# Editing a minibinder against a Brevundimonas GIY-YIG nuclease family protein

The binder covers a surface of this Brevundimonas GIY-YIG nuclease family protein made of a short strand, neighbouring loops and parts of helices, with aromatic, aliphatic and acidic side chains close together.

Target: MAWVPGSAAPPRNDGKGEGLLRNPDAIIAAYIMASRRNGTIYTGVTSDLHDRVWKHKLGTYRGFTDAHCCKGLVWFEPHLGMTEAIAREKQIKKWRRAWKLELIEAANPVWEDLAADWYG

Starting binder: MSLSERFREFLRLRSEYRKNKKPTKALLASLYKFLKEIKNYDLDEIKKYAKRIPSDILSKLDDPDSISFKDFARVMNFIQAAYVYMMRKKKQ

Structure prediction before any mutation:
Amino acid sequence: MAWVPGSAAPPRNDGKGEGLLRNPDAIIAAYIMASRRNGTIYTGVTSDLHDRVWKHKLGTYRGFTDAHCCKGLVWFEPHLGMTEAIAREKQIKKWRRAWKLELIEAANPVWEDLAADWYG
Amino acid sequence: MSLSERFREFLRLRSEYRKNKKPTKALLASLYKFLKEIKNYDLDEIKKYAKRIPSDILSKLDDPDSISFKDFARVMNFIQAAYVYMMRKKKQ
Repeated sequence: MAWVPGSAAPPRNDGKGEGLLRNPDAIIAAYIMASRRNGTIYTGVTSDLHDRVWKHKLGTYRGFTDAHCCKGLVWFEPHLGMTEAIAREKQIKKWRRAWKLELIEAANPVWEDLAADWYG
Repeated sequence: MSLSERFREFLRLRSEYRKNKKPTKALLASLYKFLKEIKNYDLDEIKKYAKRIPSDILSKLDDPDSISFKDFARVMNFIQAAYVYMMRKKKQ
């Protein structure tokens, strides 16, 4: 299991802030990162899309996306909860590459980084 | 109703769309309301996504049989991108 925020045990609460348990404005989503148009792609799921995409761009995750420079957000799909987002992410991960490309290109045919203006 | 409450209602209605393989009238109404609301935000950064939206999109959102899948996907993608961008901007 790669990541499940809000699992059975909440994180340790150092500062009494609700932000340590959850951010009510955070975007729960399944998403796809890419290295370039028709390049290496990575499918993920997160309870906080802005934070997760930022960490991918910084290379904080030492793994697939950092090793393959998958730092452009080419697709995402918000969900009401993590159960739905995880189910969607698992579905997409099983698809053939051609189907993943079709999913991306239906709304983002030029593989634009959808997060290009998020961190400025 | 707040923008976040409107977006959550959109997400609920979107799940019904996937069961039926075409948009419901309720989902189209949700997109219509969301589009009307975000036109009140002058956010240059999201306007690039709006250029992909047909200029007559509001009239197409009244009829599930008249909107093409491509136009519907573009509207959904724009709404989702705009909302996510606006929530990030609020965190700055």

The target's strand runs from W75 to P78, flanked by helical H50 and A107 and a loop bearing E112, L114, D117 and W118. The 92-residue binder meets it with helices 1, 3 and 5. All structures and outcomes here come from computational prediction of the interface, and none is measured. Each variant edits the incumbent, the best binder so far.

## R to K at position 52, N to Q at position 77

Predicted affinity annotation (K52, Q77): improvement over the starting binder. On helix 5, N77 touches only target A107, while the longer Q77 also reaches W75 and L114 and hydrogen bonds to the F76 backbone. On helix 3, K52 gives up arginine's bonds to target A107 and E112, so the glutamine seems the likelier source of the gain. Both edits carry forward.

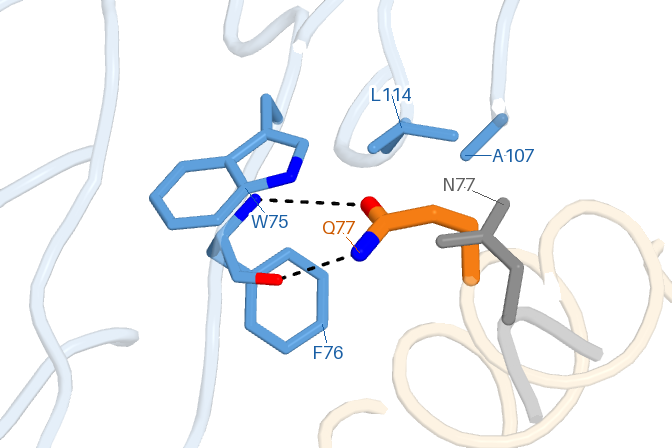
N to Q at position 77 beside target W75, F76, A107 and L114, with the old side chain gray, the new one orange and target residues blue. These views use one predicted model apiece and draw its polar contacts as dashes; only those that persist from model to model count as bonds in the text.

## Q to D at position 77, Y to N at position 85

This variant gives a predicted affinity loss. The short, charged D77 makes no lasting contact with the target, and the pose shifts. Further along helix 5, N85 hydrogen bonds to target W118 where tyrosine lay against it, apparently too little compensation. The incumbent stays.

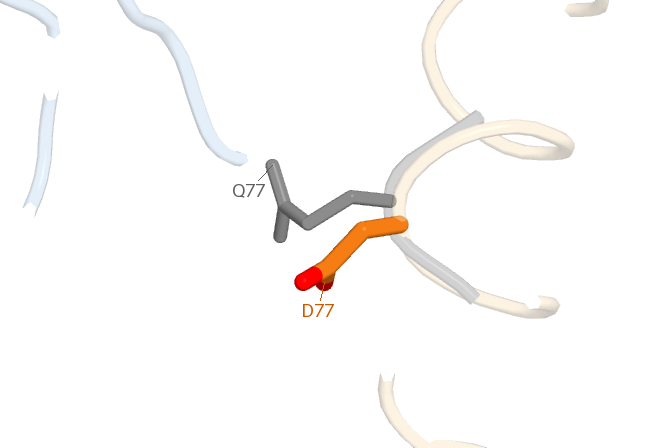
Q to D at position 77, with the old binder laid onto the new pose and no target residue close enough to draw.

## L to F at position 11, Q to L at position 77

Relative to the incumbent, these edits weaken the modelled association. On helix 1, F11 keeps target P78 and L80 but loses H79. L77 fits among target W75, F76, A107, N108 and L114 but cannot hydrogen bond to the strand, which suggests that nonpolar contact alone may not replace the amide.

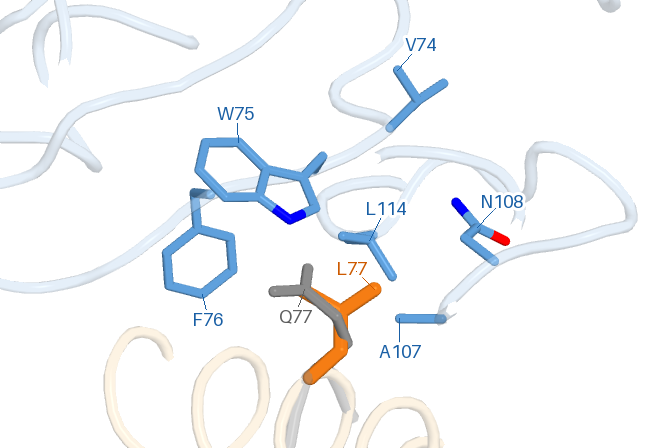
Q to L at position 77, with target V74, W75, F76, A107, N108 and L114.

## L to R at position 11, V to E at position 84

Carrying these edits, the binder is predicted to be far weaker than the incumbent, and it cannot be placed reliably. In the incumbent, L11 lies against target P78, H79 and L80, and V84 sits among I27, H50, F76 and W118. Burying charge at either largely nonpolar site is plausibly costly.

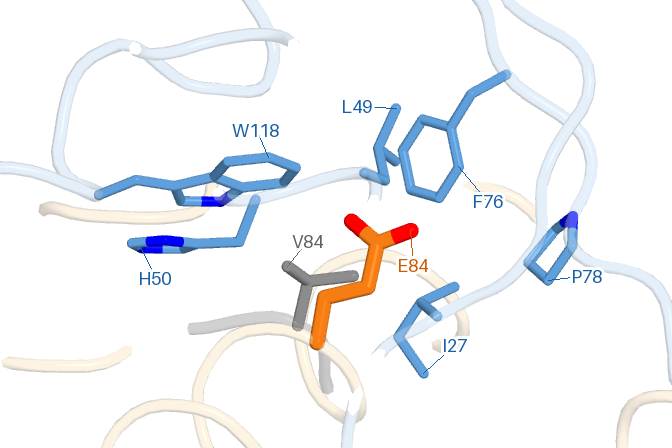
V to E at position 84, laid onto the incumbent's pose, with target I27, L49, H50, F76, P78 and W118.

## F to V at position 7, Y to P at position 83

Predicted affinity annotation (V7, P83): steep decline from the incumbent. No dependable binding mode emerges. The edits remove the rings that rest on target P78 and I27, respectively, and proline, lacking a backbone NH, may also distort helix 5.

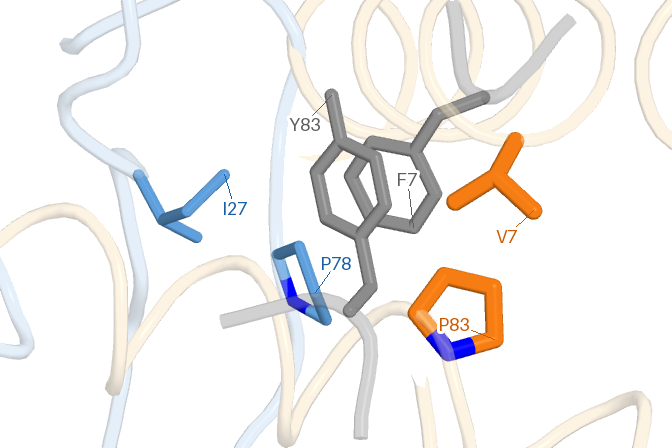
F to V at position 7 and Y to P at position 83, laid onto the incumbent's pose, with target I27 and P78.

## Q to F at position 77, V to M at position 84

The variant shows a large predicted affinity loss. F77 keeps target W75, A107 and L114 but forfeits the backbone hydrogen bond, while M84 trades target H50 for L49. The pose shifts and binder A73 and R74 leave target A107, perhaps because the bulkier side chains displace helix 5.

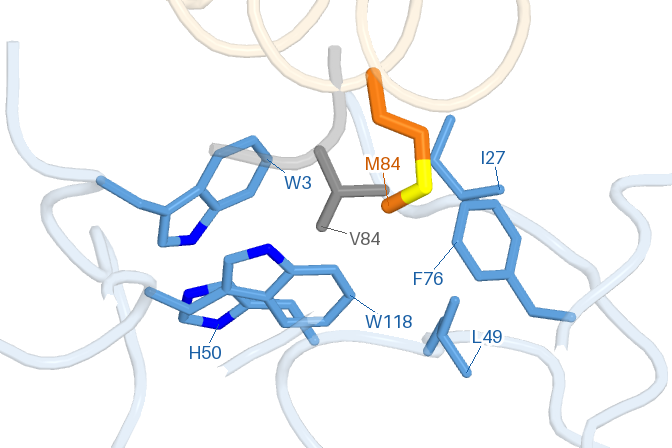
V to M at position 84, with target W3, I27, L49, H50, F76 and W118.

## Y to F at position 49, Q to E at position 77

Relative to the incumbent, this pair greatly weakens the computed association and leaves the pose uncertain. F49 removes the hydroxyl from a helix 3 tyrosine that touches target W118. E77 keeps glutamine's shape but replaces its hydrogen bond donor with negative charge, a likely mismatch for the target's F76 backbone.

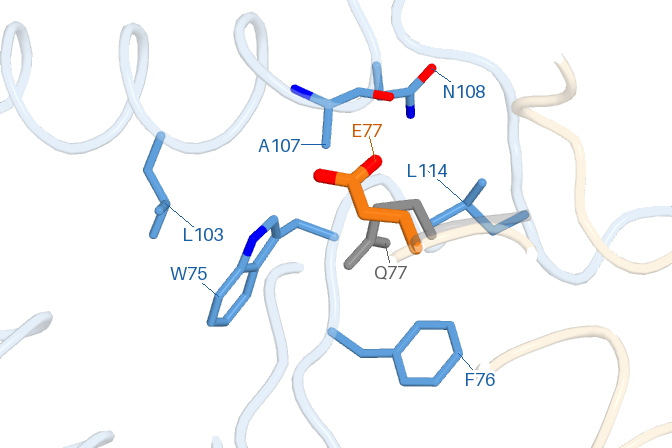
Q to E at position 77, laid onto the incumbent's pose, with target W75, F76, L103, A107, N108 and L114.

## L to F at position 11, K to D at position 90

With these edits, the binder is expected to be much weaker than the incumbent, and its placement is unresolved. K90, on helix 5, forms a salt bridge with target D25, which aspartate would turn into repulsion. F11 again enlarges the residue facing target P78 to L80 and may share the blame.

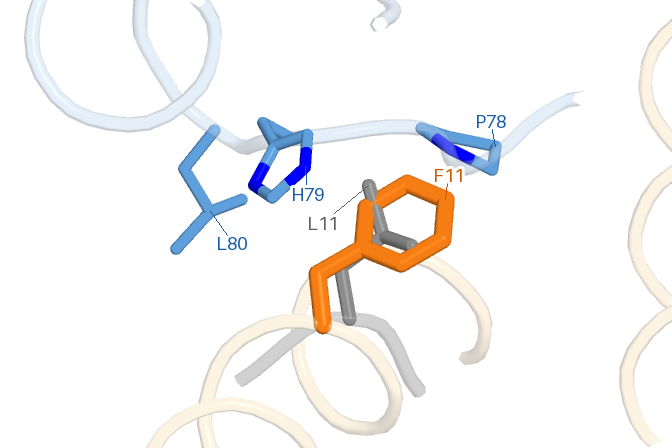
L to F at position 11, with target P78, H79 and L80.

## A to K at position 81, Y to H at position 85

Predicted affinity annotation (K81, H85): decline from the incumbent. On helix 5, A81 nestles against target F76 and L114, with a backbone hydrogen bond to W118. K81 only grazes F76 and L114, and H85 loses tyrosine's hold on W118. A long, charged side chain seems ill suited to this hydrophobic patch.

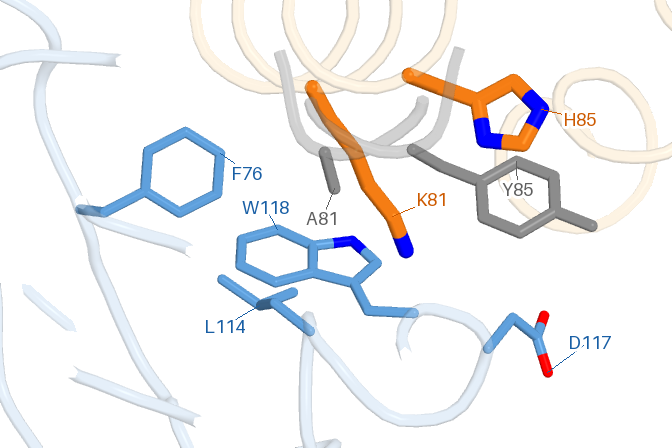
A to K at position 81 and Y to H at position 85, with target F76, L114, D117 and W118.

## R to M at position 8, Q to E at position 80

The result is a large predicted affinity loss. M8, on helix 1, touches target L80 as arginine does. On helix 5, E80 retains target P78 but loses F76, and binder V84 leaves target H50. These modest changes hardly explain the size of the drop, though added negative charge near target E77 may contribute.

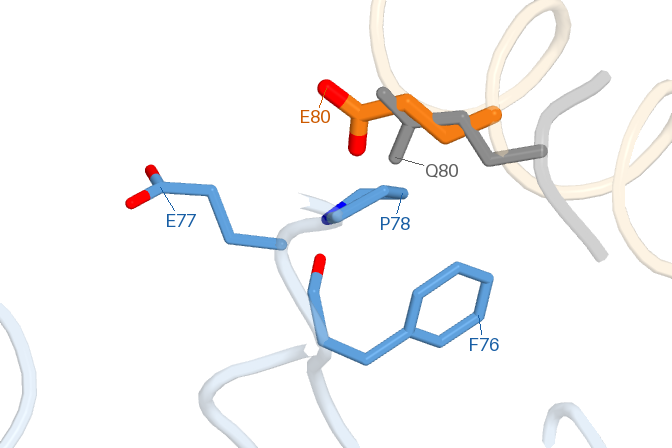
Q to E at position 80, with target F76, E77 and P78.

## E to K at position 45, A to T at position 81

Relative to the incumbent, these edits strengthen the predicted association. On helix 3, E45 has no stable partner, whereas K45 reaches target D117 with a complementary charge. T81 keeps alanine's contacts and also presses against target W118, apparently filling spare room. Binder K52 gains a salt bridge with target E112. Both edits carry forward.

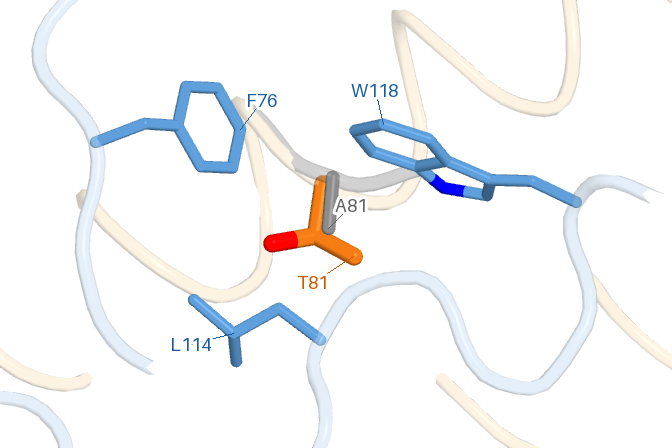
A to T at position 81, with target F76, L114 and W118.

## A to S at position 73, R to H at position 88

Carrying this pair, the binder is predicted to bind about as well as the incumbent. On helix 5, S73 touches target A106 and A107 just as alanine does. H88 loses arginine's contacts with target W118 but hydrogen bonds to H50, possibly an even trade. The incumbent stays.

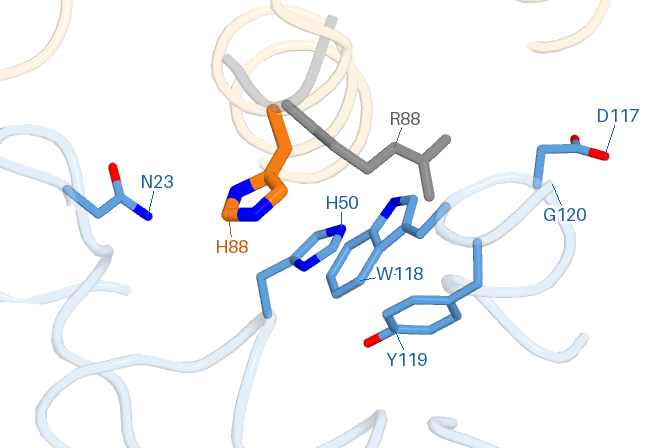
R to H at position 88, with target N23, H50, D117, W118, Y119 and G120.

## R to K at position 14, Y to E at position 85

Predicted affinity annotation (K14, E85): steep decline from the incumbent. On helix 1, K14 preserves the hydrogen bond to the target's P78 backbone but loses contact with E77. E85 merely brushes target D117 and W118, where tyrosine rests on both. An acid beside D117 is a plausible cause, though not isolated.

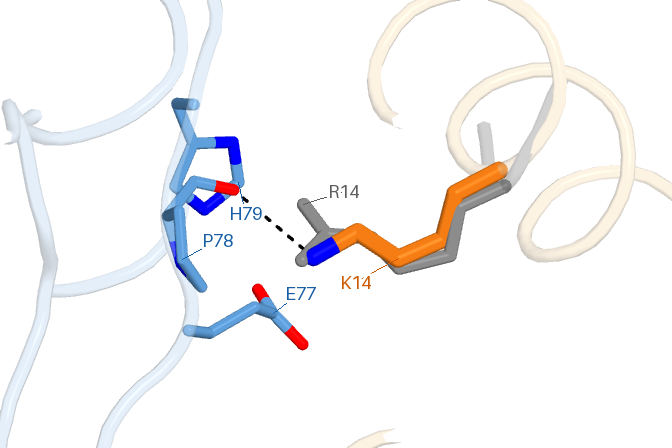
R to K at position 14, with target E77, P78 and H79.

## Q to S at position 80, V to A at position 84

This variant brings a predicted affinity gain. S80 still touches target F76 and P78. A84 gives up target I27 but keeps F76 and W118, and its backbone hydrogen bonds to H50. Binder R88 now reaches target Y119, and K89 bonds to the D117 backbone, so smaller side chains may let helix 5 settle closer. Both edits carry forward.

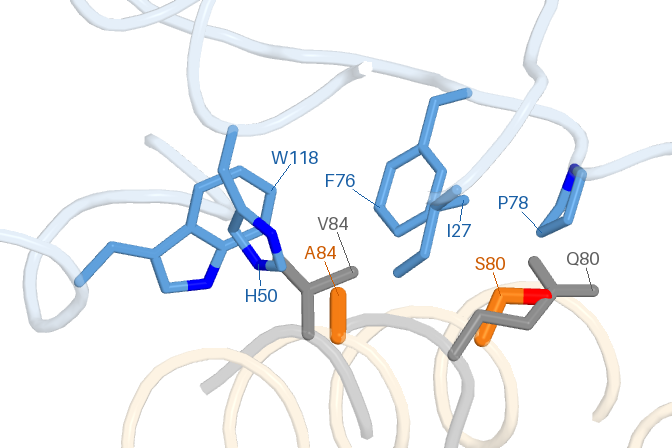
V to A at position 84 and Q to S at position 80, with target I27, H50, F76, P78 and W118.

## R to Q at position 14, K to G at position 21

Relative to the incumbent, the pair strengthens the modelled association. Q14 keeps arginine's contact with target E77 and its hydrogen bond to the P78 backbone. Position 21, in a loop, has no persistent target contact before or after. Binder R18 regains a salt bridge with target E77, perhaps freed from competition with R14, and binder F69 meets target A106. Both edits carry forward.

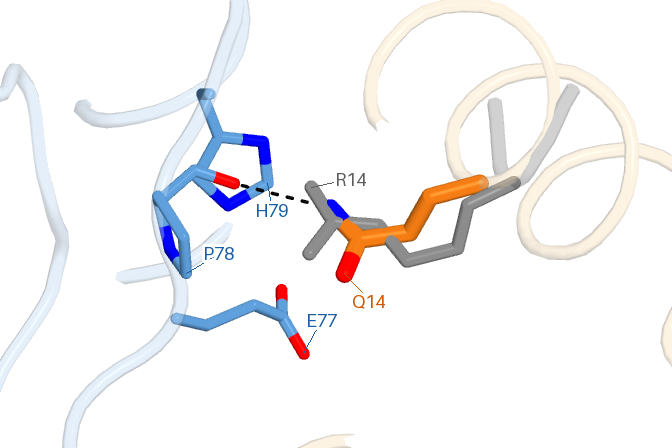
R to Q at position 14, with target E77, P78 and H79.

## R to L at position 18, R to A at position 88

With these edits, the binder is expected to bind about as well as the incumbent. L18 exchanges the salt bridge with target E77 for simple contact, but also removes a positive charge near the target's R88. Binder A88 retains only target W118, while binder Y49 gains target L114. Gains and losses may cancel, and the incumbent stays.

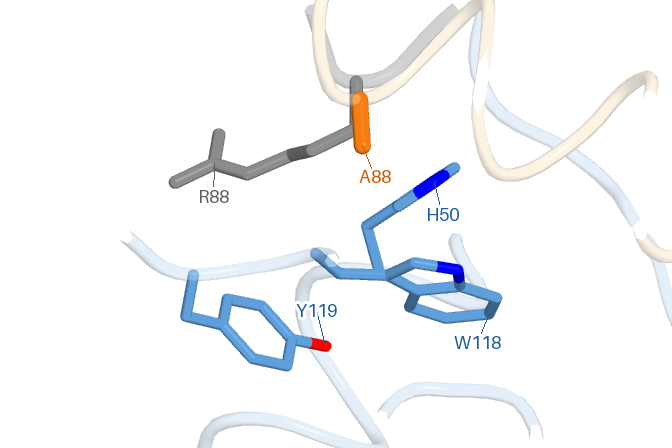
R to A at binder position 88, with target H50, W118 and Y119.

## What the predictions favor against this target

The best design carries Q14, G21, K45, K52, Q77, S80, T81 and A84, and is predicted to bind far better than the start, with a confidently modelled interface.

Final binder: MSLSERFREFLRLQSEYRKNGKPTKALLASLYKFLKEIKNYDLDKIKKYAKKIPSDILSKLDDPDSISFKDFARVMQFISTAYAYMMRKKKQ

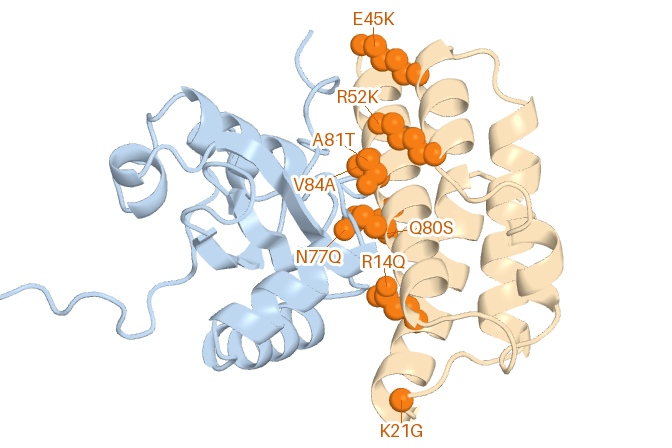
The final complex, with the target pale blue, the binder pale orange and side chains that differ from the start as orange spheres.

Because the edits come in pairs, each preference is an inference. Helix 5 carries most of the interface. The predictions favor glutamine at binder position 77, which combines contact with target A107 and L114 with a hydrogen bond to the F76 backbone. They favor small, uncharged side chains at 80, 81 and 84, facing target F76 and W118, and retained tyrosines at 83 and 85.

On helix 1, they favor F7 and L11 against target P78, with a neutral hydrogen bond donor at 14. Lysines at binder positions 45, 52 and 90 complement target D117, E112 and D25. Positions 18, 73 and 88 appear more tolerant.

The changes to avoid are acids at binder positions 77, 80, 84, 85 and 90, larger or charged side chains at 11 and 84, lysine at 81, hydrophobic replacements at 77 and proline within helix 5.